The target is a Crp/Fnr family transcriptional regulator from Sphingomonadaceae.

Target sequence: MVGKLGAMIDLARHLTRVSQRHILNADEIAAIRALPDEVRIFPPRSTVIREGEVIDRSTLLLSGFMCRAKQLPNGKRHMAELHVSGDFIDLHSYTLKRLDHDIETLNSCQLAFVPHHRLQAMFEAFPRLARIYWFHTSLDAANHRHWVTSIAQAPALERIATLFCEMALRLEIVGLTREGSFDFPLTQTDLGDCLGLTPVHVNRILKTLRGRELAVFRNGRVDILDQAGLRDLAQFDPAYLYLEPEPL

Starting minibinder sequence: QKAYVELSYAEYRKLTDLFEKVLAEFAKKNGITDKQIDEAFNAFVRFVAKHPDKVTEKAILKLFEEVAKN

Predicted starting complex, target first:
């Protein structure tokens, strides 16, 4: 009970996520816990990082949901990635210094801010942590490739089913699911922006999932009614999430 | 016009340590479900966002008491 809460409040969700694949020693854990210098609490729908902004700090998501958003010339928006609690949102800003996209909150979010000079010092002192966080940016790239493939090739029903399967796994890892249910504070427009679908089409797909008793998305929550059935529909293979332990 | 609340990380940790202390005491005495813990934490975050200077052990206990009634 209390241990579960510790994962909610501090960097423990991030450490749980990293520990899913890697084994960290006590000095490495202490080094990670020493990274943040500030916490900010943002309201929903805030732009935390604007495309093109010079960045000298990266952000860890302590609680809430965020996205990488690209504003398009036609007035539409693409949401290239969803972030859940425990994610290091923009670790890639450490090397890039400017992003080609916005980072936005979807609900109220707590963010820990990590100065890039602290990341640099940690990586110099702990070269294995540099390799672990390199893995995390590679994982990020693998997730993007999977989403690109899904959007380009999969039917709409499979795209939404895949997203729900992915989110269920990612949220389970950090202790944010209860009996196949999780908070998911997206709108149907947001789902469309993630998956290249109109809100009308999203609504139709959600009715189909509900009618087949596979999943219900209502009032900012997803209830997975039949996990095996939903995974089968999506042809879901979680290999792209690289969750099996393979120590560096 | 973006209104966010800033805390040093040290201040944030003190407030969250206090929340954990009250939770442990409340759970031992009264029992508490995971759902109630989630609800209490969400209320705590909202309280910190509005009144970071008013976060006390008593205020946190009141949050748990309200969650346990519902």
């Amino acid at each position: 009970m209390v241990g579960k809460l510790g994962a909610m409040i501090d960097l423990a969700r991030h450490l749980t996520r990293v520990s899913q694949r890697h084994i960290l020693n006590a000095d490495e854990i202490a080094a990670i816990r020493a990274l943040p210098d500030e916490v900010r609490i943002f309201p929903p729908r805030s732009t935390v990082i604007r495309e093109g902004e010079v960045i000298d700090r990266s952000t860890l998501l302590l609680s809430g949901f965020m996205c990488r958003a690209k504003q398009l010339p036609n007035g539409k928006r693409h949401m290239a990635e969803l972030h859940v609690s425990g994610d290091f949102i923009d670790l890639h800003s450490y090397t890039l210094k400017r992003l080609d996209h916005d980072i936005e909150t979807l609900n109220s979010c707590q963010l820990a801010f990590v100065p890039h000079h602290r990341l640099q010092a940690m990586f110099e002192a702990f070269p294995r942590l540099a390799r672990i966080y390199w893995f995390h940016t590679s994982l990020d790239a693998a997730n993007h490739r999977h989403w690109v493939t899904s959007i380009a090739q999969a039917p709409a029903l499979e795209r939404i089913a895949t997203l729900f399967c992915e989110m269920a796994l990612r949220l389970e890892i950090v202790g944010l699911t209860r009996e196949g249910s999780f908070d998911f504070p997206l709108t149907q427009t947001d789902l469309g922006d993630c998956l290249g679908l109109t809100p009308v089409h999203v609504n139709r797909i959600l009715k189909t999932l509900r009618g087949r008793e596979l999943a219900v998305f209502r009032n900012g929550r997803v209830d997975i009614l039949d996990q095996a059935g939903l995974r089968d529909l999506a042809q879901f293979d979680p290999a792209y999430l690289y969750l099996e332990p393979e120590p560096l | 016009q973006k209104a966010y609340v800033e805390l040093s990380y040290a201040e944030y940790r003190k407030l969250t340590d206090l929340f954990e202390k009250v939770l442990a005491e409340f759970a031992k005495k009264n029992g508490i479900t995971d759902k109630q813990i989630d609800e209490a934490f969400n209320a705590f975050v909202r309280f910190v966002a509005k009144h970071p200077d008013k976060v006390t052990e008593k205020a946190i206990l009141k949050l748990f008491e309200e969650v346990a009634k519902n």

Every structure and outcome we discuss is a model's prediction, and none comes from an experiment.

## Design 1: V5I

We begin with V5I, and the variant's predicted engagement with the target fades. Position 5 lies on the binder's strand, where its backbone hydrogen-bonds to that of target Ile41. Isoleucine adds a carbon and keeps that bond, so the contacts don't explain the loss. We stay with the starting sequence.

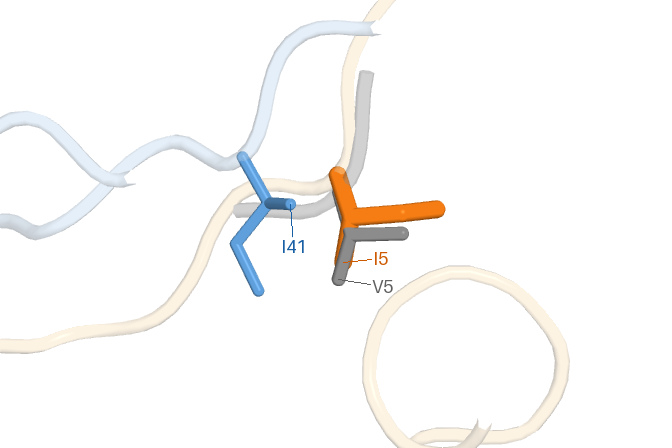
Here is V5I beside target Ile41, with the old side chain gray, the new one orange and the target blue. Only one of the repeated predictions is pictured each time, with dashes for its possible hydrogen bonds; the text goes by what most predictions agree on, which may be fewer bonds.

## Design 2: A3L, T16I, D38Q

Now put A3L, T16I and D38Q in together: likely a far poorer binder than the best design so far. Beforehand, binder Ala3, in a loop, grazes target Ile41 and Pro43. Thr16, on the binder's first helix, rests against target Ile9, and Asp38, on its second, forms a salt bridge with target Arg178.

Afterward, the binder cannot be placed reliably. Removing the charge at 38 may hurt, but we cannot separate the three substitutions, and none is kept.

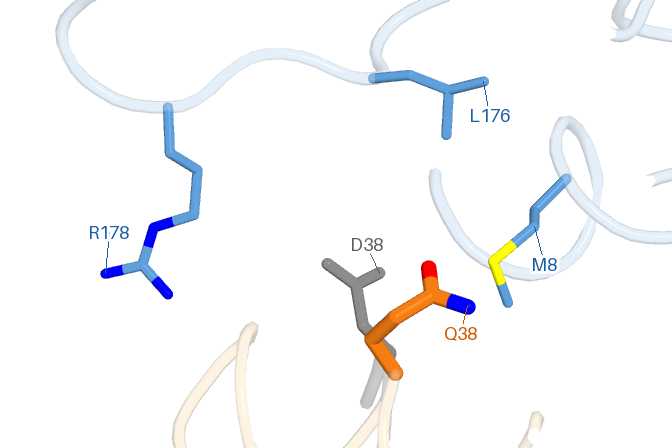
D38Q appears with target Met8, Leu176 and Arg178.

## Design 3: E6V

Relative to the best design so far, E6V is predicted to give a roughly equivalent binder. Glu6, on the binder's strand, lies against target Glu38 and Arg40, putting two negative charges close together. Valine touches both neighbors and carries no charge. Apparently, relieving that repulsion with valine isn't enough, and Glu6 stays.

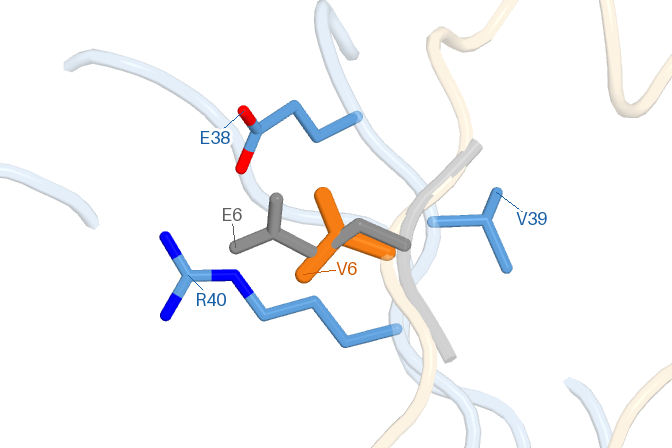
We see E6V alongside target Glu38, Val39 and Arg40.

## Design 4: E6R

As a variant of the best design so far, E6R is a stronger predicted binder. Where glutamate faced a like charge, arginine forms a salt bridge with target Glu38, although it also lies against the positive target Arg40. Nearby, binder Gln1 gains contact with target Ser46 and a backbone hydrogen bond with target Thr47, while binder Ala3 replaces Tyr4 against target Arg40.

The salt bridge and the rearranged chain end may both contribute. We carry E6R forward.

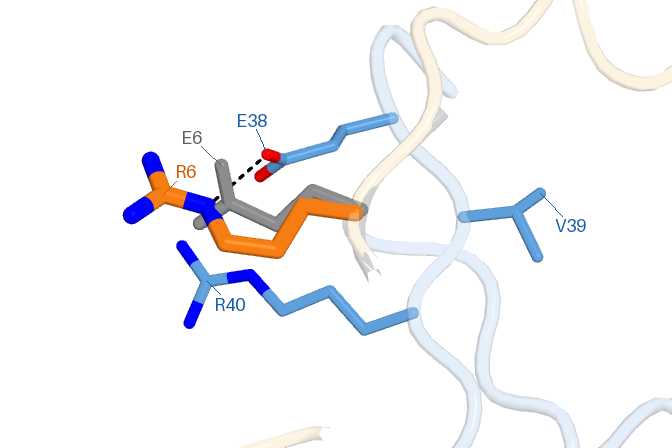
E6R is drawn with target Glu38, Val39 and Arg40.

## Design 5: F41Y

What F41Y does, basically, is boost predicted binding. On the binder's second helix, Phe41 nestles against the hydrophobic target residues Met8 and Ile9. Tyrosine preserves those contacts and adds a hydrogen bond to target Gln110, which binder Tyr12 gives up. Binder Phe19 also reaches target Ile9, and the salt bridge to target Lys4 passes from binder Asp38 to Asp34.

A ring with a polar tip plausibly suits this greasy patch bordered by an amide. We keep F41Y.

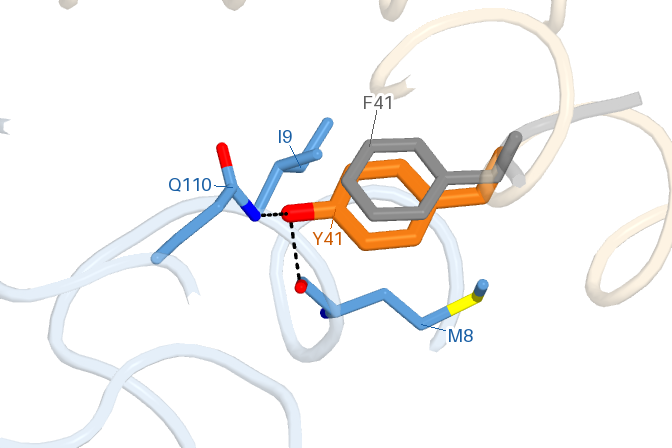
This view shows F41Y among target Met8, Ile9 and Gln110.

## Design 6: E20D, A24L, Y41V

With E20D, A24L and Y41V, predicted engagement with the target remains about steady. On the binder's first helix, Glu20 leans on target Ile9, whereas the shorter aspartate only skims target Leu5, Gly6 and Ala7. Binder Ala24 brushes target Leu5, and leucine there finds no lasting partner. Valine at 41 loses the hydrogen bond to target Gln110 and most of the ring's contact.

Meanwhile, binder Tyr9 and Tyr12 meet target Asp10, and Tyr12 recovers its bond to target Gln110. Those gains may compensate, though individual effects are unknown. We adopt none of the three.

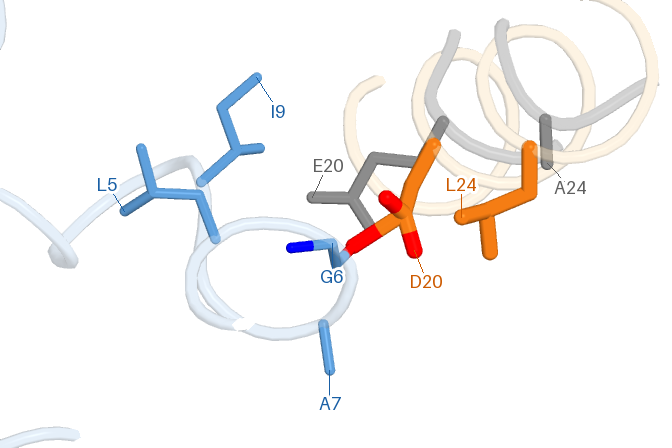
E20D and A24L are shown with target Leu5, Gly6, Ala7 and Ile9.

## Design 7: K14E, I32V, D38E

Next, K14E, I32V and D38E: likely a better binder than the best design so far. Binder positions 14, in the first helix, and 32, in a loop, have no persistent target contact before or after. At binder position 38, aspartate pairs with target Arg178. Glutamate, one carbon longer, bridges to both Arg178 and Lys4 of the target and lies along its Met8.

Elsewhere, binder Tyr9 and Tyr12 engage target Asp10, while binder Asp34 loses its salt bridge to target Lys4. Extra reach is a tempting explanation, but D38E is not isolated here. All three go forward.

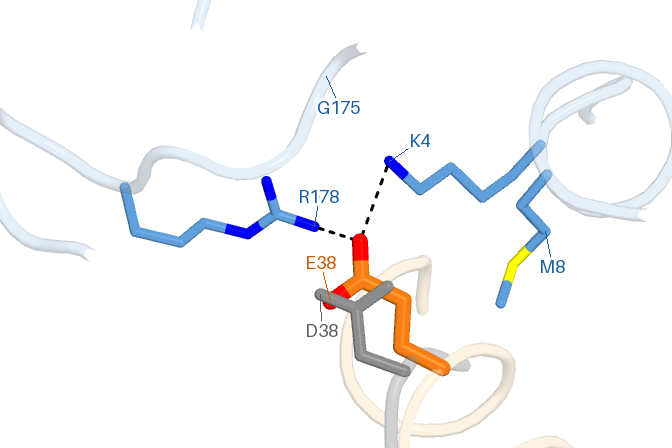
Here is binder D38E with target Lys4, Met8, Gly175 and Arg178.

## Design 8: A49K

Compared with the best design so far, A49K makes a much poorer predicted binder. Ala49, on the binder's second helix, touches target Ile41. Lysine retains that contact and adds a hydrogen bond to target Ser108. However, binder Ala3 leaves target Arg40 and Phe42, and binder Tyr4 loses its backbone bond with target Ile41. Perhaps the long, charged side chain unsettles the neighboring strand. We keep alanine.

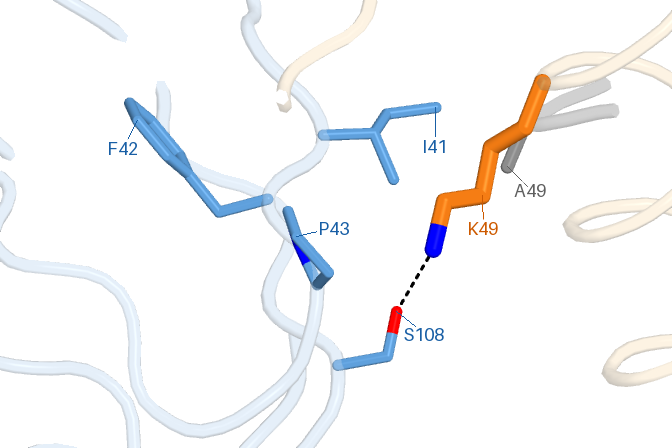
A49K appears beside target Ile41, Phe42, Pro43 and Ser108.

## Design 9: Y41F

As a variant of the best design so far, Y41F is expected to be a far weaker binder. Phenylalanine still meets target Leu5, Met8 and Ile9, and touches target Gln110, but lacks the hydroxyl to hydrogen-bond with it. Binder Tyr9 and Tyr12 also lose their hydrogen bonds to target Asp10.

We have now made this exchange in both directions, and both suggest that a ring here benefits from the hydroxyl. Tyr41 stays.

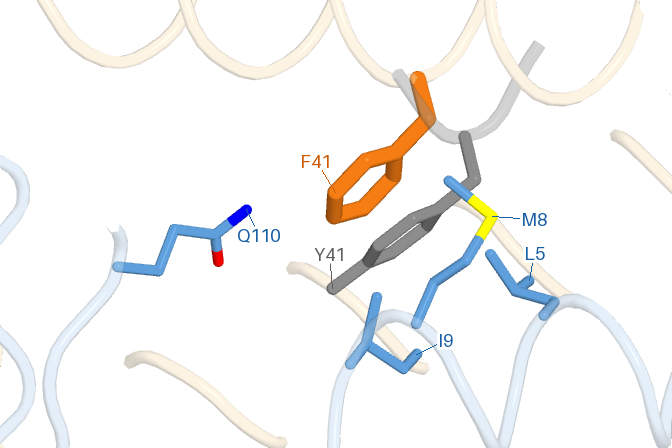
We see Y41F with target Leu5, Met8, Ile9 and Gln110.

## Design 10: Y12F

What Y12F does is sharply reduce predicted binding. Tyr12, on the binder's first helix, sits against target Val39, Leu62 and Asp10, and hydrogen-bonds to the backbone of that aspartate. Phenylalanine holds only the hydrophobic partners. Binder Tyr9 also slips off target Asp10, and binder Val48 off target Ile41. The hydroxyl seems to help seat the surrounding interface, and we retain it.

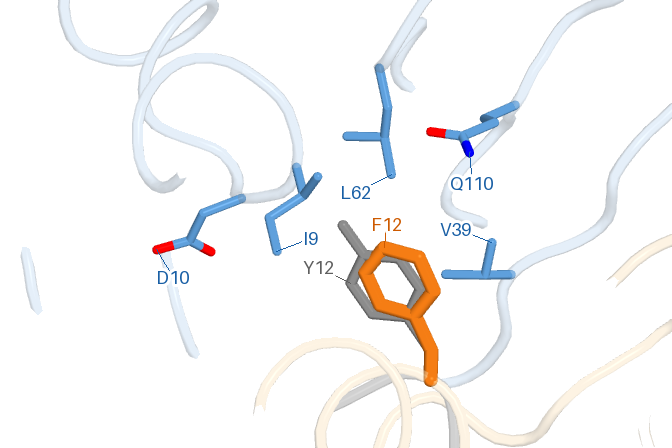
Y12F is drawn among target Ile9, Asp10, Val39, Leu62 and Gln110.

## Design 11: R6H

The R6H variant's modelled engagement with the target falls steeply. Histidine touches and hydrogen-bonds to target Glu38, but, being shorter and mostly neutral, it gives up the salt bridge and the contact with target Arg40. Farther away, binder Tyr12 loses its bond to target Asp10, and binder Ile37 and Glu38 no longer press against target Lys4. The cost may reflect this wider loosening more than charge alone. Arg6 remains.

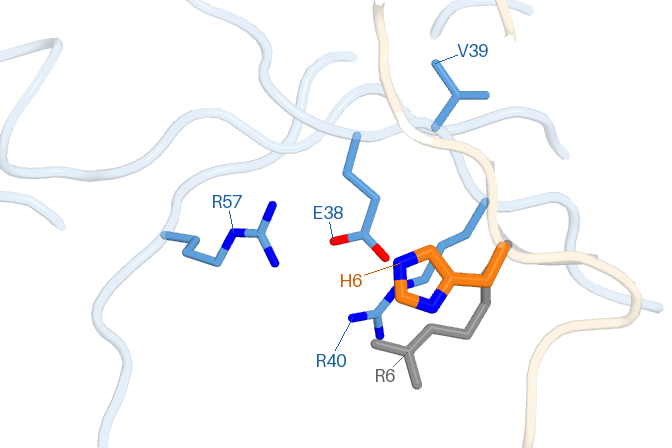
This is R6H beside target Glu38, Val39, Arg40 and Arg57.

## Design 12: Y9A, E38R, Y41R

Y9A, E38R and Y41R in the binder: a far poorer predicted partner than the best design so far. Tyr9, on the binder's first helix, spans target Asp10, Pro36, Asp37 and Val39. With alanine there, the binder sits differently and that position meets target Ala7 and Ile9. Arginine at 38 loses the salt bridges to target Lys4 and Arg178 and approaches another positive charge, target Arg221. Arginine at 41 holds nothing consistently.

Two rings and a complementary charge vanish at once, so we can't apportion the loss or the shift. All three substitutions are dropped.

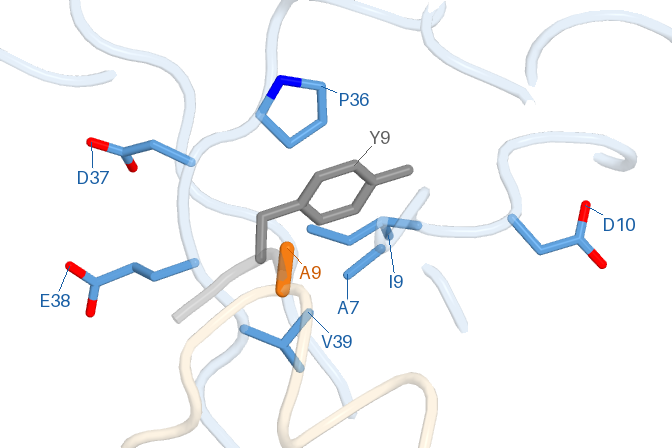
Y9A is shown with target Ala7, Ile9, Asp10 and Pro36 through Val39.

## Design 13: L7V

Against the best design so far, L7V makes a much poorer binder in the predictions. Either residue at this strand position shares a backbone hydrogen bond with target Val39. Yet binder Ala3 leaves target Arg40 and Phe42, binder Tyr4 loses its backbone bond to target Ile41, and binder Lys2 picks up target Pro43, Pro44 and Arg45. Valine, shorter and branched nearer the backbone, may alter how the strand sits, though its own contacts offer no explanation. Leu7 stays.

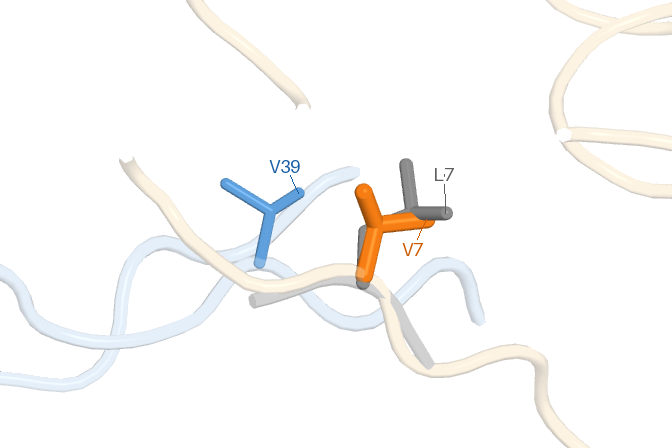
Here is L7V next to target Val39.

## Design 14: E20L

Built on the best design so far, E20L is a weaker predicted binder. Binder Glu20 now rests on target Leu5, and leucine reaches both Leu5 and Ile9. But the binder's Ala3 contacts and the backbone bond from its Tyr4 to target Ile41 disappear again. Added hydrophobic contact on the helix apparently fails to offset losses along the strand. We keep glutamate.

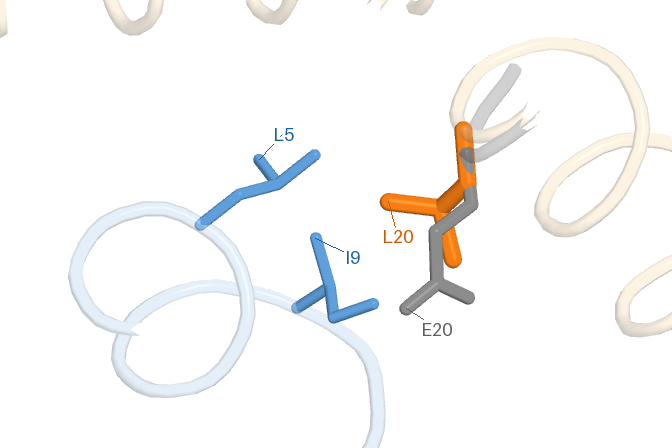
E20L appears with target Leu5 and Ile9.

## Design 15: E38G

What E38G does, basically, is greatly reduce predicted binding. Glycine has no side chain to replace binder Glu38's salt bridges with target Lys4 and Arg178, or its contact with target Met8. It also tends to destabilize helices. Either effect could matter, but there is no trustworthy placement of this variant to inspect. The glutamate stays.

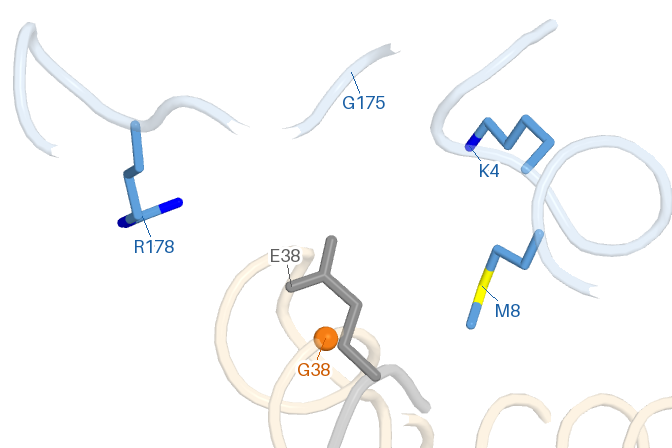
We see binder E38G with target Lys4, Met8, Gly175 and Arg178.

## Design 16: R6T

The R6T variant's engagement with the target is expected to hold roughly steady. Threonine loses the salt bridge to target Glu38 but touches both that residue and target Arg40. It also avoids placing a positive charge near target Arg40 and Arg57, and it generally suits strands. These effects may balance, so the salt bridge looks dispensable. With no clear gain, we keep Arg6.

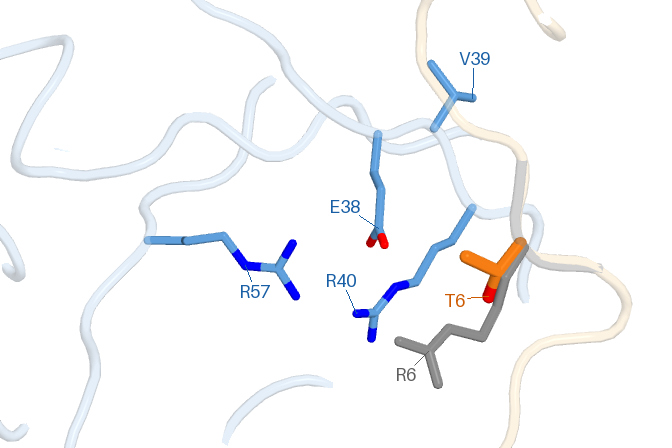
R6T is drawn beside target Glu38, Val39, Arg40 and Arg57.

## Design 17: V45T

Relative to the best design so far, V45T makes a far poorer predicted binder. Val45, on the binder's second helix, leans against target Gln110. Threonine has nearly the same shape, keeps the contact and adds a hydrogen bond to it, so the contacts alone don't account for the result. Burying a hydroxyl may cost more than the bond repays, and this substitution is dropped.

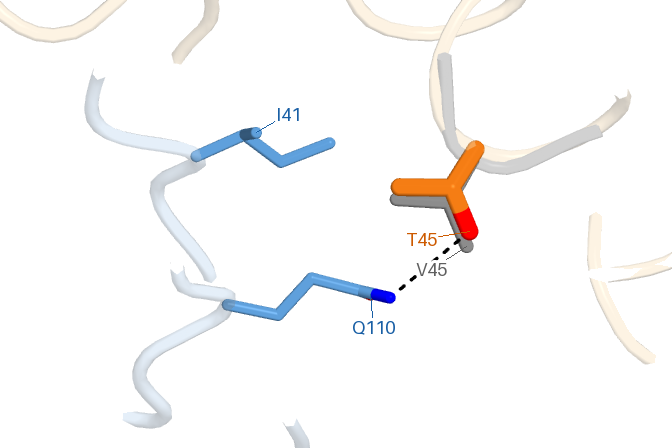
This view shows V45T with target Ile41 and Gln110.

## What this target wants

The overall best is design 7, which carries E6R, K14E, I32V, D38E and F41Y and is predicted to bind far better than the start.

Its sequence is: QKAYVRLSYAEYRELTDLFEKVLAEFAKKNGVTDKQIEEAYNAFVRFVAKHPDKVTEKAILKLFEEVAKN

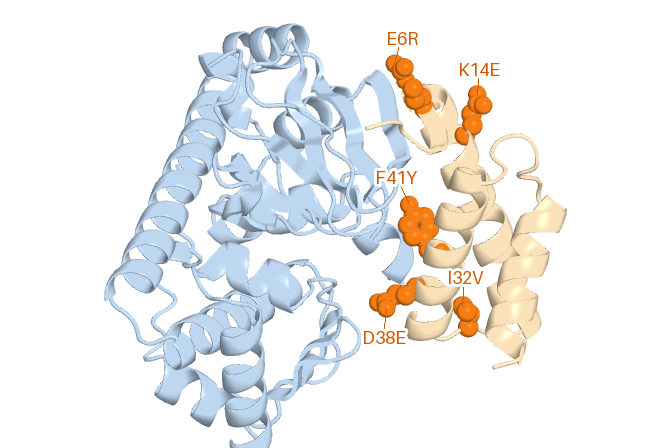
The whole final complex shows the target in pale blue and the binder in pale orange, with side chains that differ from the start as orange spheres.

So what do the predictions favor? First, a binder strand whose backbone, at positions 4, 5 and 7, pairs with target Val39 and Ile41. Valine is preferred to isoleucine at 5, and leucine to valine at 7. Position 6 faces mixed charges and does about equally well with arginine or threonine, but poorly with histidine.

Second, they favor rings with polar tips. Binder Tyr12 covers target Val39 and Leu62 while bonding to the backbone of target Asp10, with binder Tyr9 alongside. Binder Tyr41 covers target Leu5, Met8 and Ile9 while bonding to target Gln110. Phenylalanine fares much worse at both 12 and 41, although valine at 41 is tolerated in one combination.

Third, they favor an acidic side chain at binder position 38, where glutamate reaches target Lys4 and Arg178, and small nonpolar residues at 45 and 49. They argue against glycine at 38, leucine at 20, threonine at 45 and lysine at 49. Each of those last three adds a contact and still lowers predicted binding, so a new contact is worth judging by its effect on the whole interface.